Interviewer: The target is a YCII-related domain-containing protein from Mumia: MPRYLISFADGTMNLSPDELAQAAVDSHAVVEEAKKAGAWIFGGGIDSGVVSGVKVTTDGQSVALTDPGRRPPVGGFCVVKAASYEEACAWAAKIAAGCRCDQEVWELMPDDAM

The starting binder is a nanobody: QVQLQESGGGLVQAGGSLRLSCVASGRTLSTHLMVWFRQAPGKERKFVAAIYGGETSYAESVKGRFTISRDNAKNTVHLQMNSLKPEDTAVYYCHSGGVLGAYDYWGKGTQVTVSS

Folding the sequences together gives this model.
């Protein structure tokens, strides 16, 4: 069964703490729905407040993410199983409503280990 | 694994004050969303106050009376409750959850009873 990456960029959720509290509840309900349907593989919000993101170079060095014009970092993501792109977008729509922000949907290359 | 433990509940007369604490263990939550909910007997759990980074939000029914704060050195969130009313009687729960539900931690709750 095809797998899909559903993600949003950091900074696309402009929510006050009370709105964020409700979004956390609502998005958790979508995660539980996806788990019950057997569609949920893995995911979650990115913890940018505890550990800063880094770039690890090809020689193994960790350096700051300071490149000019770089994309916003990932705010959150998940991987789901779906029979079609249309079904994956239906999950993404529920996630977008629960998170209060747009979601990007990408199909993953086949991987028999998954 | 994160565990949340509330304390500071009790019986108080109307107009009195209480200070609730929620201690987190297992992971530092210094910038995480931390929420107080309350549940009166026979009612749904309701939002009370939240803190995220340096920003706070309050339910309309508690604005001006309750103050949420964070002590990052002790990994603790507080709820200062002043001018308490009988309708504030509930079990108060501390919660930390993120968008997409990757973690969803609840304390066991602490009882607050406000007598008239």
């Amino acid at each position: 069964m095809p797998r899909y990456l559903i993600s949003f960029a950091d900074g696309t959720m402009n929510l006050s703490p009370d709105e964020l509290a409700q979004a956390a509840v609502d998005s958790h309900a979508v995660v539980e729905e996806a788990k019950k349907a057997g569609a949920w593989i893995f995911g979650g919000g990115i913890d940018s407040g505890v550990v800063s993101g880094v770039k690890v170079t090809t020689d193994g060095q960790s350096v700051a993410l300071t490149d000019p014009g770089r994309r916003p970092p990932v705010g959150g993501f998940c991987v789901v199983k779906a029979a079609s792109y249309e079904e994956a977008c239906a999950w993404a729509a529920k996630i977008a409503a629960g998170c209060r922000c747009d979601q990007e949907v990408w199909e993953l290359m086949p991987d028999d280990a998954m | 694994q994160v565990q949340l433990q509330e304390s500071g509940g009790g019986l108080v007369q109307a107009g009195g004050s209480l200070r609730l604490s929620c201690v987190a263990s297992g992971r530092t939550l210094s910038t995480h969303l931390m929420v107080w909910f309350r549940q009166a007997p026979g009612k749904e759990r309701k939002f009370v106050a939240a803190i995220y980074g340096g920003e706070t939000s309050y339910a309309e029914s508690v604005k001006g009376r309750f103050t949420i704060s964070r002590d990052n050195a002790k990994n603790t969130v507080h709820l200062q409750m002043n001018s308490l009313k009988p309708e504030d009687t509930a079990v108060y729960y501390c919660h930390s959850g993120g968008v997409l539900g990757a973690y969803d931690y609840w304390g066991k709750g602490t009882q607050v009873t406000v007598s008239s």

Numbering runs sequentially along each chain. Where do they meet?

Designer: The binder's CDR2 covers target P17 and D18 on a helix, CDR3 reaches strand residues F8, G44 and F77, and CDR1 meets the loop around D47. All structures and outcomes here are computed, not measured.

Interviewer: Round one is Y52H/S57M. Binder Y52 rests on target P17 and L20, and S57 hydrogen-bonds to target D18. True or false: the pair is predicted to favor binding.

Designer: False; it strongly disfavors it, leaving no reliable pose. Methionine lacks serine's hydroxyl and histidine offers less nonpolar surface, so either could be responsible.

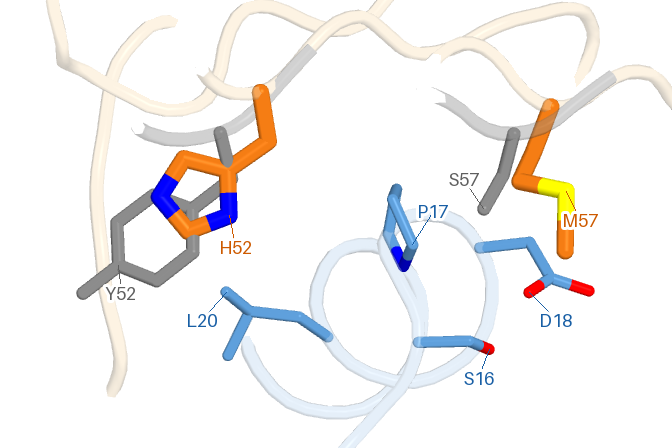
Y52H/S57M near target P17, D18 and L20, with old side chains gray, new ones orange and target residues blue. These views use one predicted model apiece and draw its polar contacts as dashes; the text goes by what most predictions agree on, which may be fewer bonds.

Interviewer: Binder H32 hydrogen-bonds to target D47, and V35 touches target A21. Does H32L/V35N strengthen predicted binding?

Designer: No, it stays about the same. L32 loses the bond, while N35 still meets A21 and binder F37 picks up target V25. That bond seems dispensable, so we keep the parent sequence, our best so far.

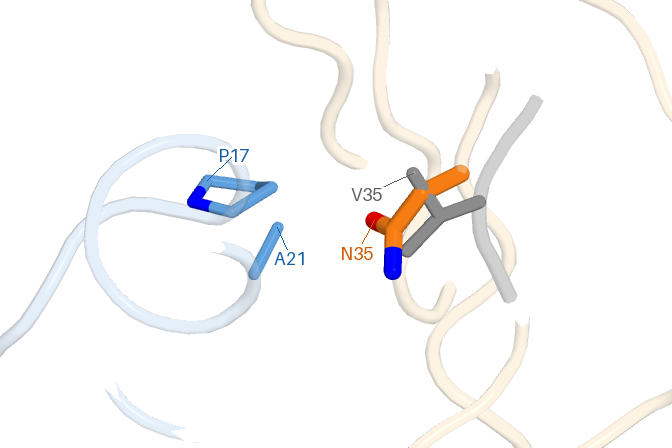
V35N beside target P17 and A21.

Interviewer: Binder L33 lies against target L20 and A21, V99 against F8, M13 and C99, and L100 against F8, G44 and F77. Assume L33T/V99I/L100S. Is binding predicted to drop?

Designer: Yes, sharply, with no dependable pose. Trading both leucines for small polar residues probably removes too much hydrophobic contact, though the swaps can't be separated.

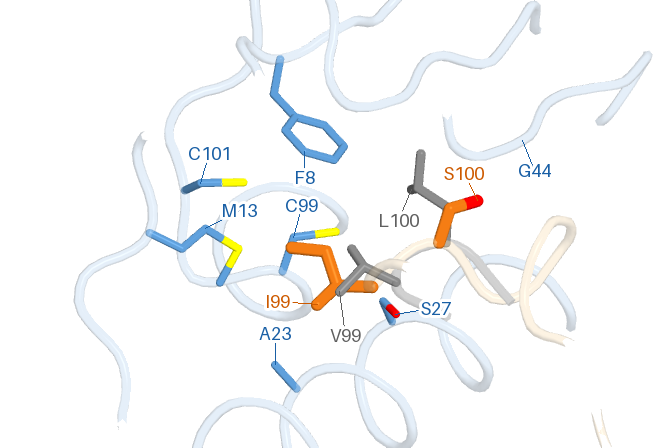
V99I/L100S among target F8, M13, G44 and C99.

Interviewer: Binder T31 touches target G49, and E55 touches P17. Would T31N/E55D be a predicted step backward?

Designer: No, more like standing still. N31 makes no lasting contact, suggesting a peripheral position, and D55 keeps both the charge and the P17 contact.

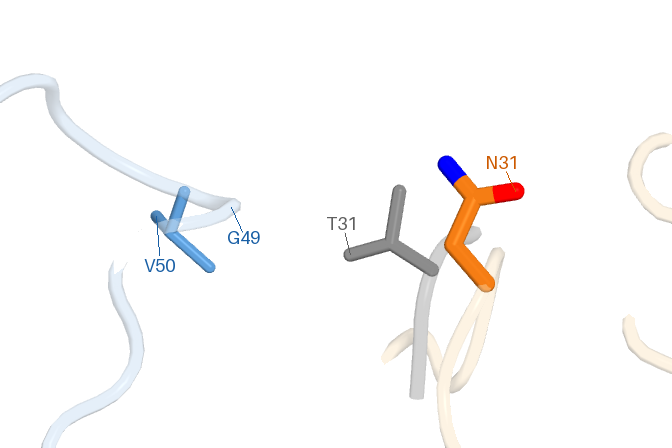
T31N beside target G49 and V50.

Interviewer: In CDR3, binder D104 leans on target H28. True or false: D104V should favor binding.

Designer: False; predicted binding is essentially unaffected. Valine also leans on H28, so the charge appears unnecessary.

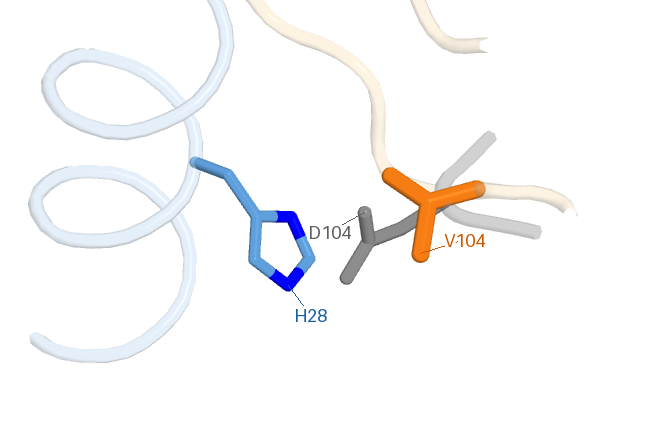
D104V beside target H28.

Interviewer: Binder H32 still bonds to target D47, and I51 grazes P17. Does H32K/I51Y strengthen modelled binding?

Designer: No, it changes little. Lysine could pair with aspartate, yet K32 only brushes D47, and Y51 finds no lasting partner. Opposite charges nearby don't guarantee a salt bridge.

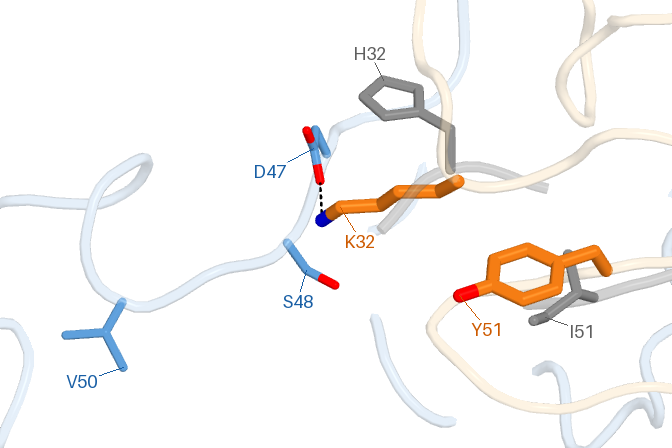
H32K/I51Y near target D47, S48 and V50.

Interviewer: Binder S57 bonds to the side chain and backbone of target D18, and G97 skims A24. With S57R/G97Q, is binding predicted to drop?

Designer: Yes, steeply, and no trustworthy pose emerges. Arginine may be too long to replace serine's close bonds, or glutamine too polar beside A24.

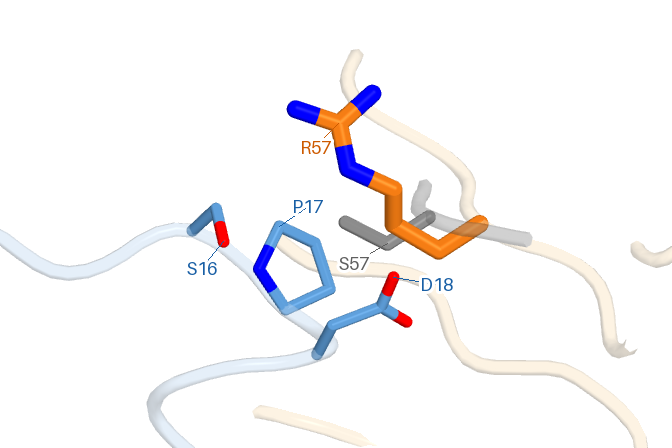
S57R near target S16, P17 and D18.

Interviewer: Binder L100 touches target F8, G44, G76, F77 and C99, and its backbone bonds to S27. Would L100T be a step backward?

Designer: No, a predicted step forward, and it enters the parent sequence. T100 keeps F8 and G44 and hydrogen-bonds to the target's G45 backbone, while the backbones of binder V99 and G101 bond to target S27. These bonds plausibly outweigh the lost hydrophobic contact and H32's lost bond.

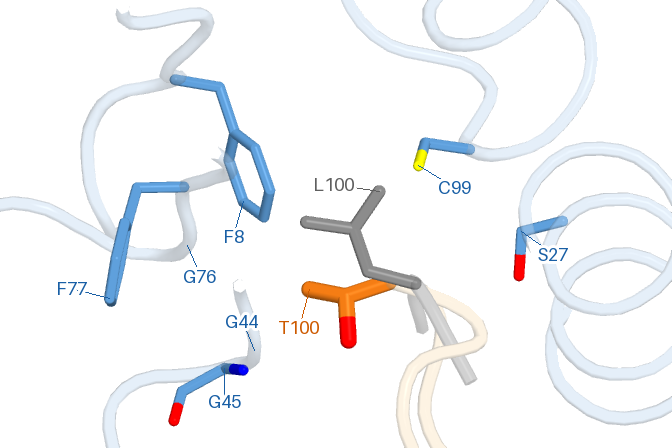
L100T among target F8, S27, G44, G45 and F77.

Interviewer: Binder G97 only skims target A24. True or false: G97E is predicted to favor binding.

Designer: False; it heavily disfavors it, and the pose becomes uncertain. A likely cause is forcing a carboxylate against a nonpolar stretch of helix.

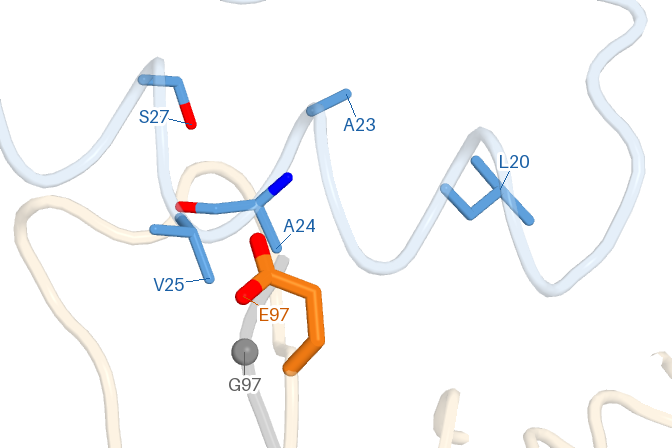
G97E overlaid on the parent's pose, near target A23, A24 and V25.

Interviewer: The backbone of binder G101 bonds to target S27 and H28. Does G101N strengthen binding?

Designer: No, predicted binding gets weaker. N101 reaches target W40 and C78, but its backbone bonds disappear, as does binder V99's bond to S27. Glycine may allow a loop shape that asparagine disturbs.

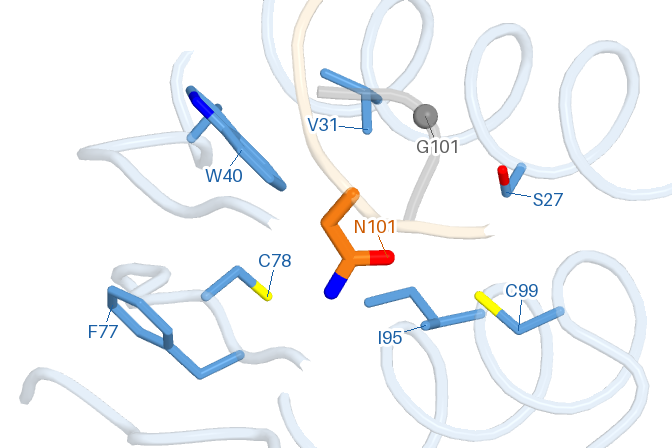
G101N near target S27, W40 and C78.

Interviewer: Neither binder T31 nor G53 now holds a lasting target contact. Assume T31S/G53R. Is binding predicted to drop?

Designer: No, it's predicted to rise, and both swaps join the parent sequence. S31 brushes target D47 and V50, and R53 brushes G49. Such light contacts don't explain the gain or show which swap matters.

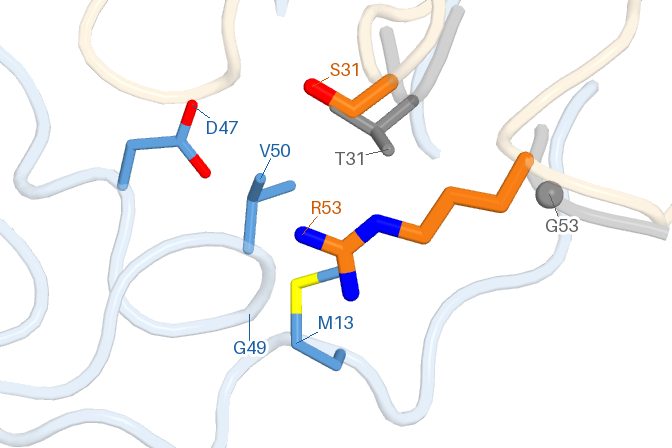
T31S/G53R near target D47, G49 and V50.

Interviewer: Binder V99 touches target C99 and bonds to S27; T100 touches F8 and G44 and bonds to G45. Would V99I/T100L be a step backward?

Designer: Yes, modelled binding worsens. I99 spreads across target F8, M13 and L20, and L100 reaches F77 and I95. However, the G45 bond and binder G101's bond to S27 vanish, which may cost more than the packing returns.

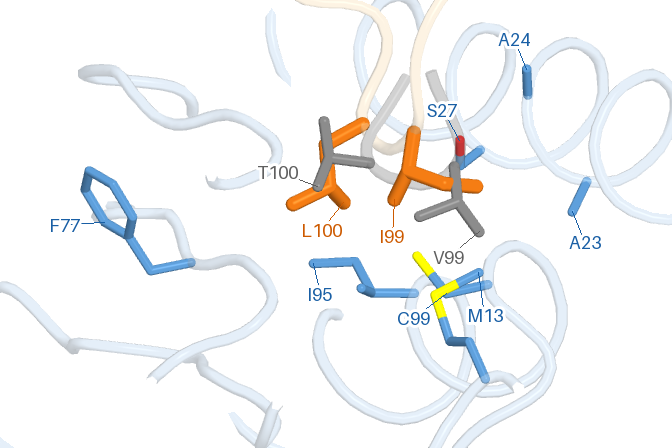
V99I/T100L among target M13, S27, F77 and I95.

Interviewer: Binder E55 rests against target P17. True or false: E55V should favor binding.

Designer: False; the prediction is far worse, with no credible pose. The P17 contact doesn't explain that. Since aspartate was tolerated, charge or polarity may matter here.

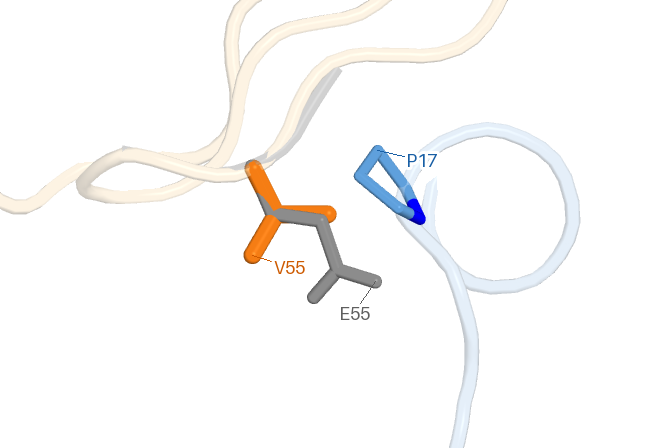
E55V overlaid on the parent's pose, beside target P17.

Interviewer: Take binder V99 again, with its target C99 contact and S27 bond. Does V99I alone strengthen predicted binding?

Designer: No, it stays about level. I99 keeps the bond and touches target F8 and M13 instead. That points to T100L, or the combination, as round twelve's problem.

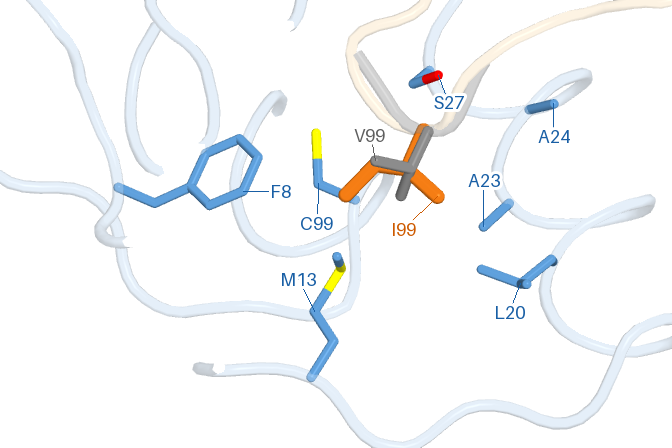
V99I among target F8, M13, S27 and C99.

Interviewer: Binder Y52 covers target P17 and L20, while V99 and T100 bond to S27 and G45. Given Y52D/V99I/T100L, is binding predicted to drop?

Designer: Yes, it is. D52 keeps only P17, and binder S57 loses its bond to D18's backbone. I99 packs widely and bonds to target G45, apparently without compensating. The other two swaps already fared worse together, so Y52D can't take all the blame.

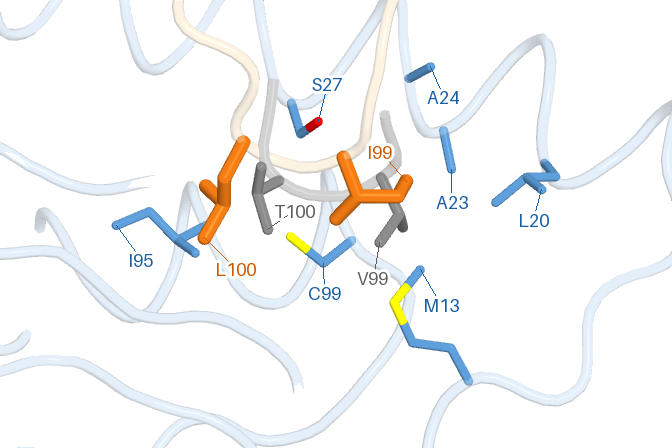
V99I/T100L near target M13, L20, S27 and I95.

Interviewer: Binder L29 has no lasting contact, T100 bonds to target G45, and A102 grazes V31, G43 and G44. Would L29I/T100L/A102S be a step backward?

Designer: Yes, predicted binding worsens. I29 stays unengaged, S102 brushes target H28 and K35, and L100 regains F77. Meanwhile, binder Y52 loses P17 and S57 loses D18's backbone, so changing CDR3 may loosen CDR2's hold.

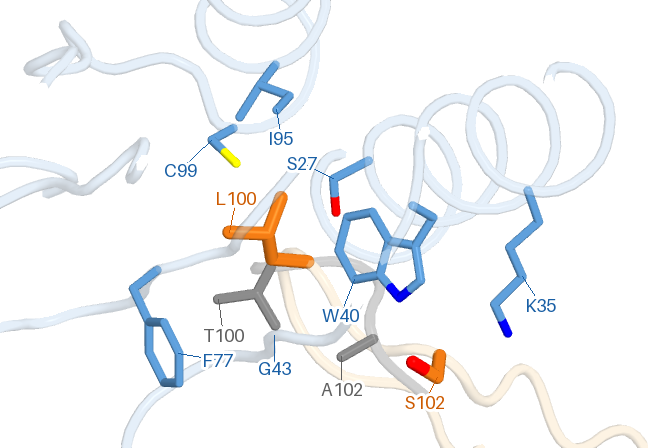
T100L/A102S near target S27, K35, G43 and F77.

Interviewer: Binder Y52 lies on target P17 and L20, and G97 skims A24. True or false: Y52D/G97E is predicted to favor binding.

Designer: False; it fares much worse, without a convincing pose. G97E did that alone, so this says little about Y52D.

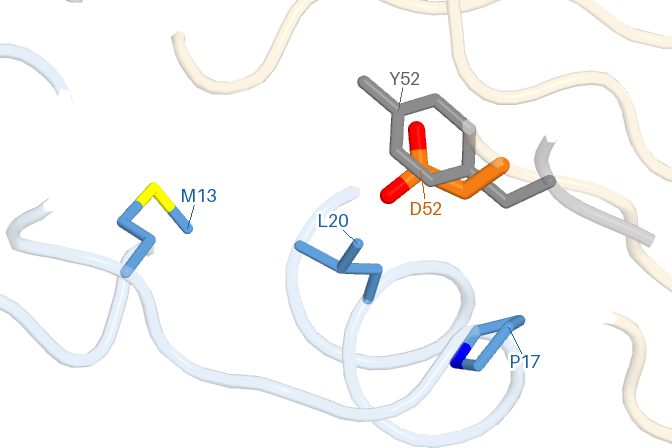
Y52D near target M13, P17 and L20.

Interviewer: Binder E55 touches target P17, G97 skims A24, and T100 bonds to G45. Does E55D/G97I/T100L strengthen binding?

Designer: Yes, it strengthens predicted binding and becomes the parent sequence. D55 keeps P17, and I97 nestles against target A24, V25 and H28. L100 meets F77 and C99, its backbone bonding to S27 and H28, while binder G98 also bonds to H28. Isoleucine plausibly suits the nonpolar patch that disfavored glutamate, but no variant isolates it.

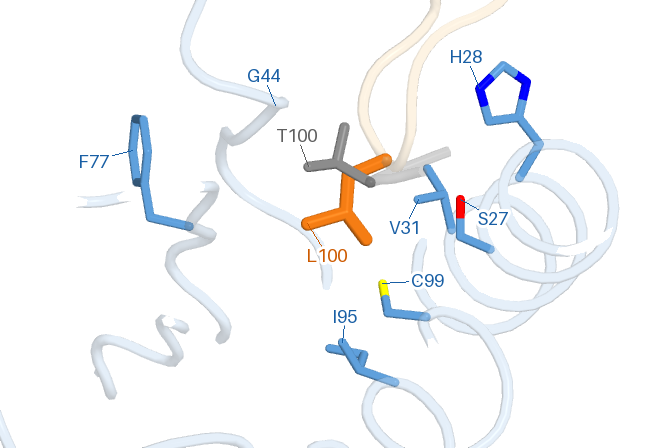
T100L among target S27, H28, G44, F77 and C99.

Interviewer: Which design comes out best?

Designer: That last one, carrying T31S/G53R/E55D/G97I, with L100 restored. It is predicted to bind far better than the start, with a confidently modelled interface: QVQLQESGGGLVQAGGSLRLSCVASGRTLSSHLMVWFRQAPGKERKFVAAIYRGDTSYAESVKGRFTISRDNAKNTVHLQMNSLKPEDTAVYYCHSIGVLGAYDYWGKGTQVTVSS

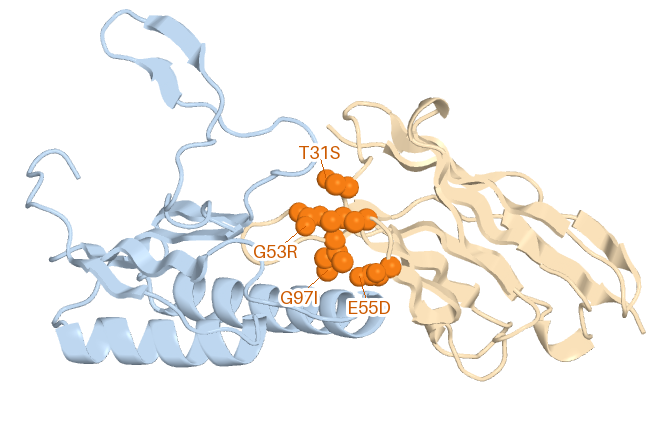
The final complex, target pale blue and binder pale orange, with side chains that differ from the start as orange spheres.

Interviewer: What does this target want from a binder?

Designer: The predictions favor nonpolar cover for its helix: binder L33 and Y52 over target P17 and L20, and I97 over A24 and V25. They favor small, polar S57 against target D18, and an acidic residue at binder 55. In CDR3, they favor valine or isoleucine at 99, glycine at 101, and backbone bonds to target S27, H28 and G45. Binder 100 depends on context: threonine does better with G97, while leucine works in the design with I97. At the target's D47 loop, the best model has a salt bridge from binder R27 and hydrogen bonds from S31, H32 and R53, though 31 and 32 tolerate change.

The predictions argue against G97E, E55V and G101N, and, less certainly, against bulky residues at 57 or making both 33 and 100 polar.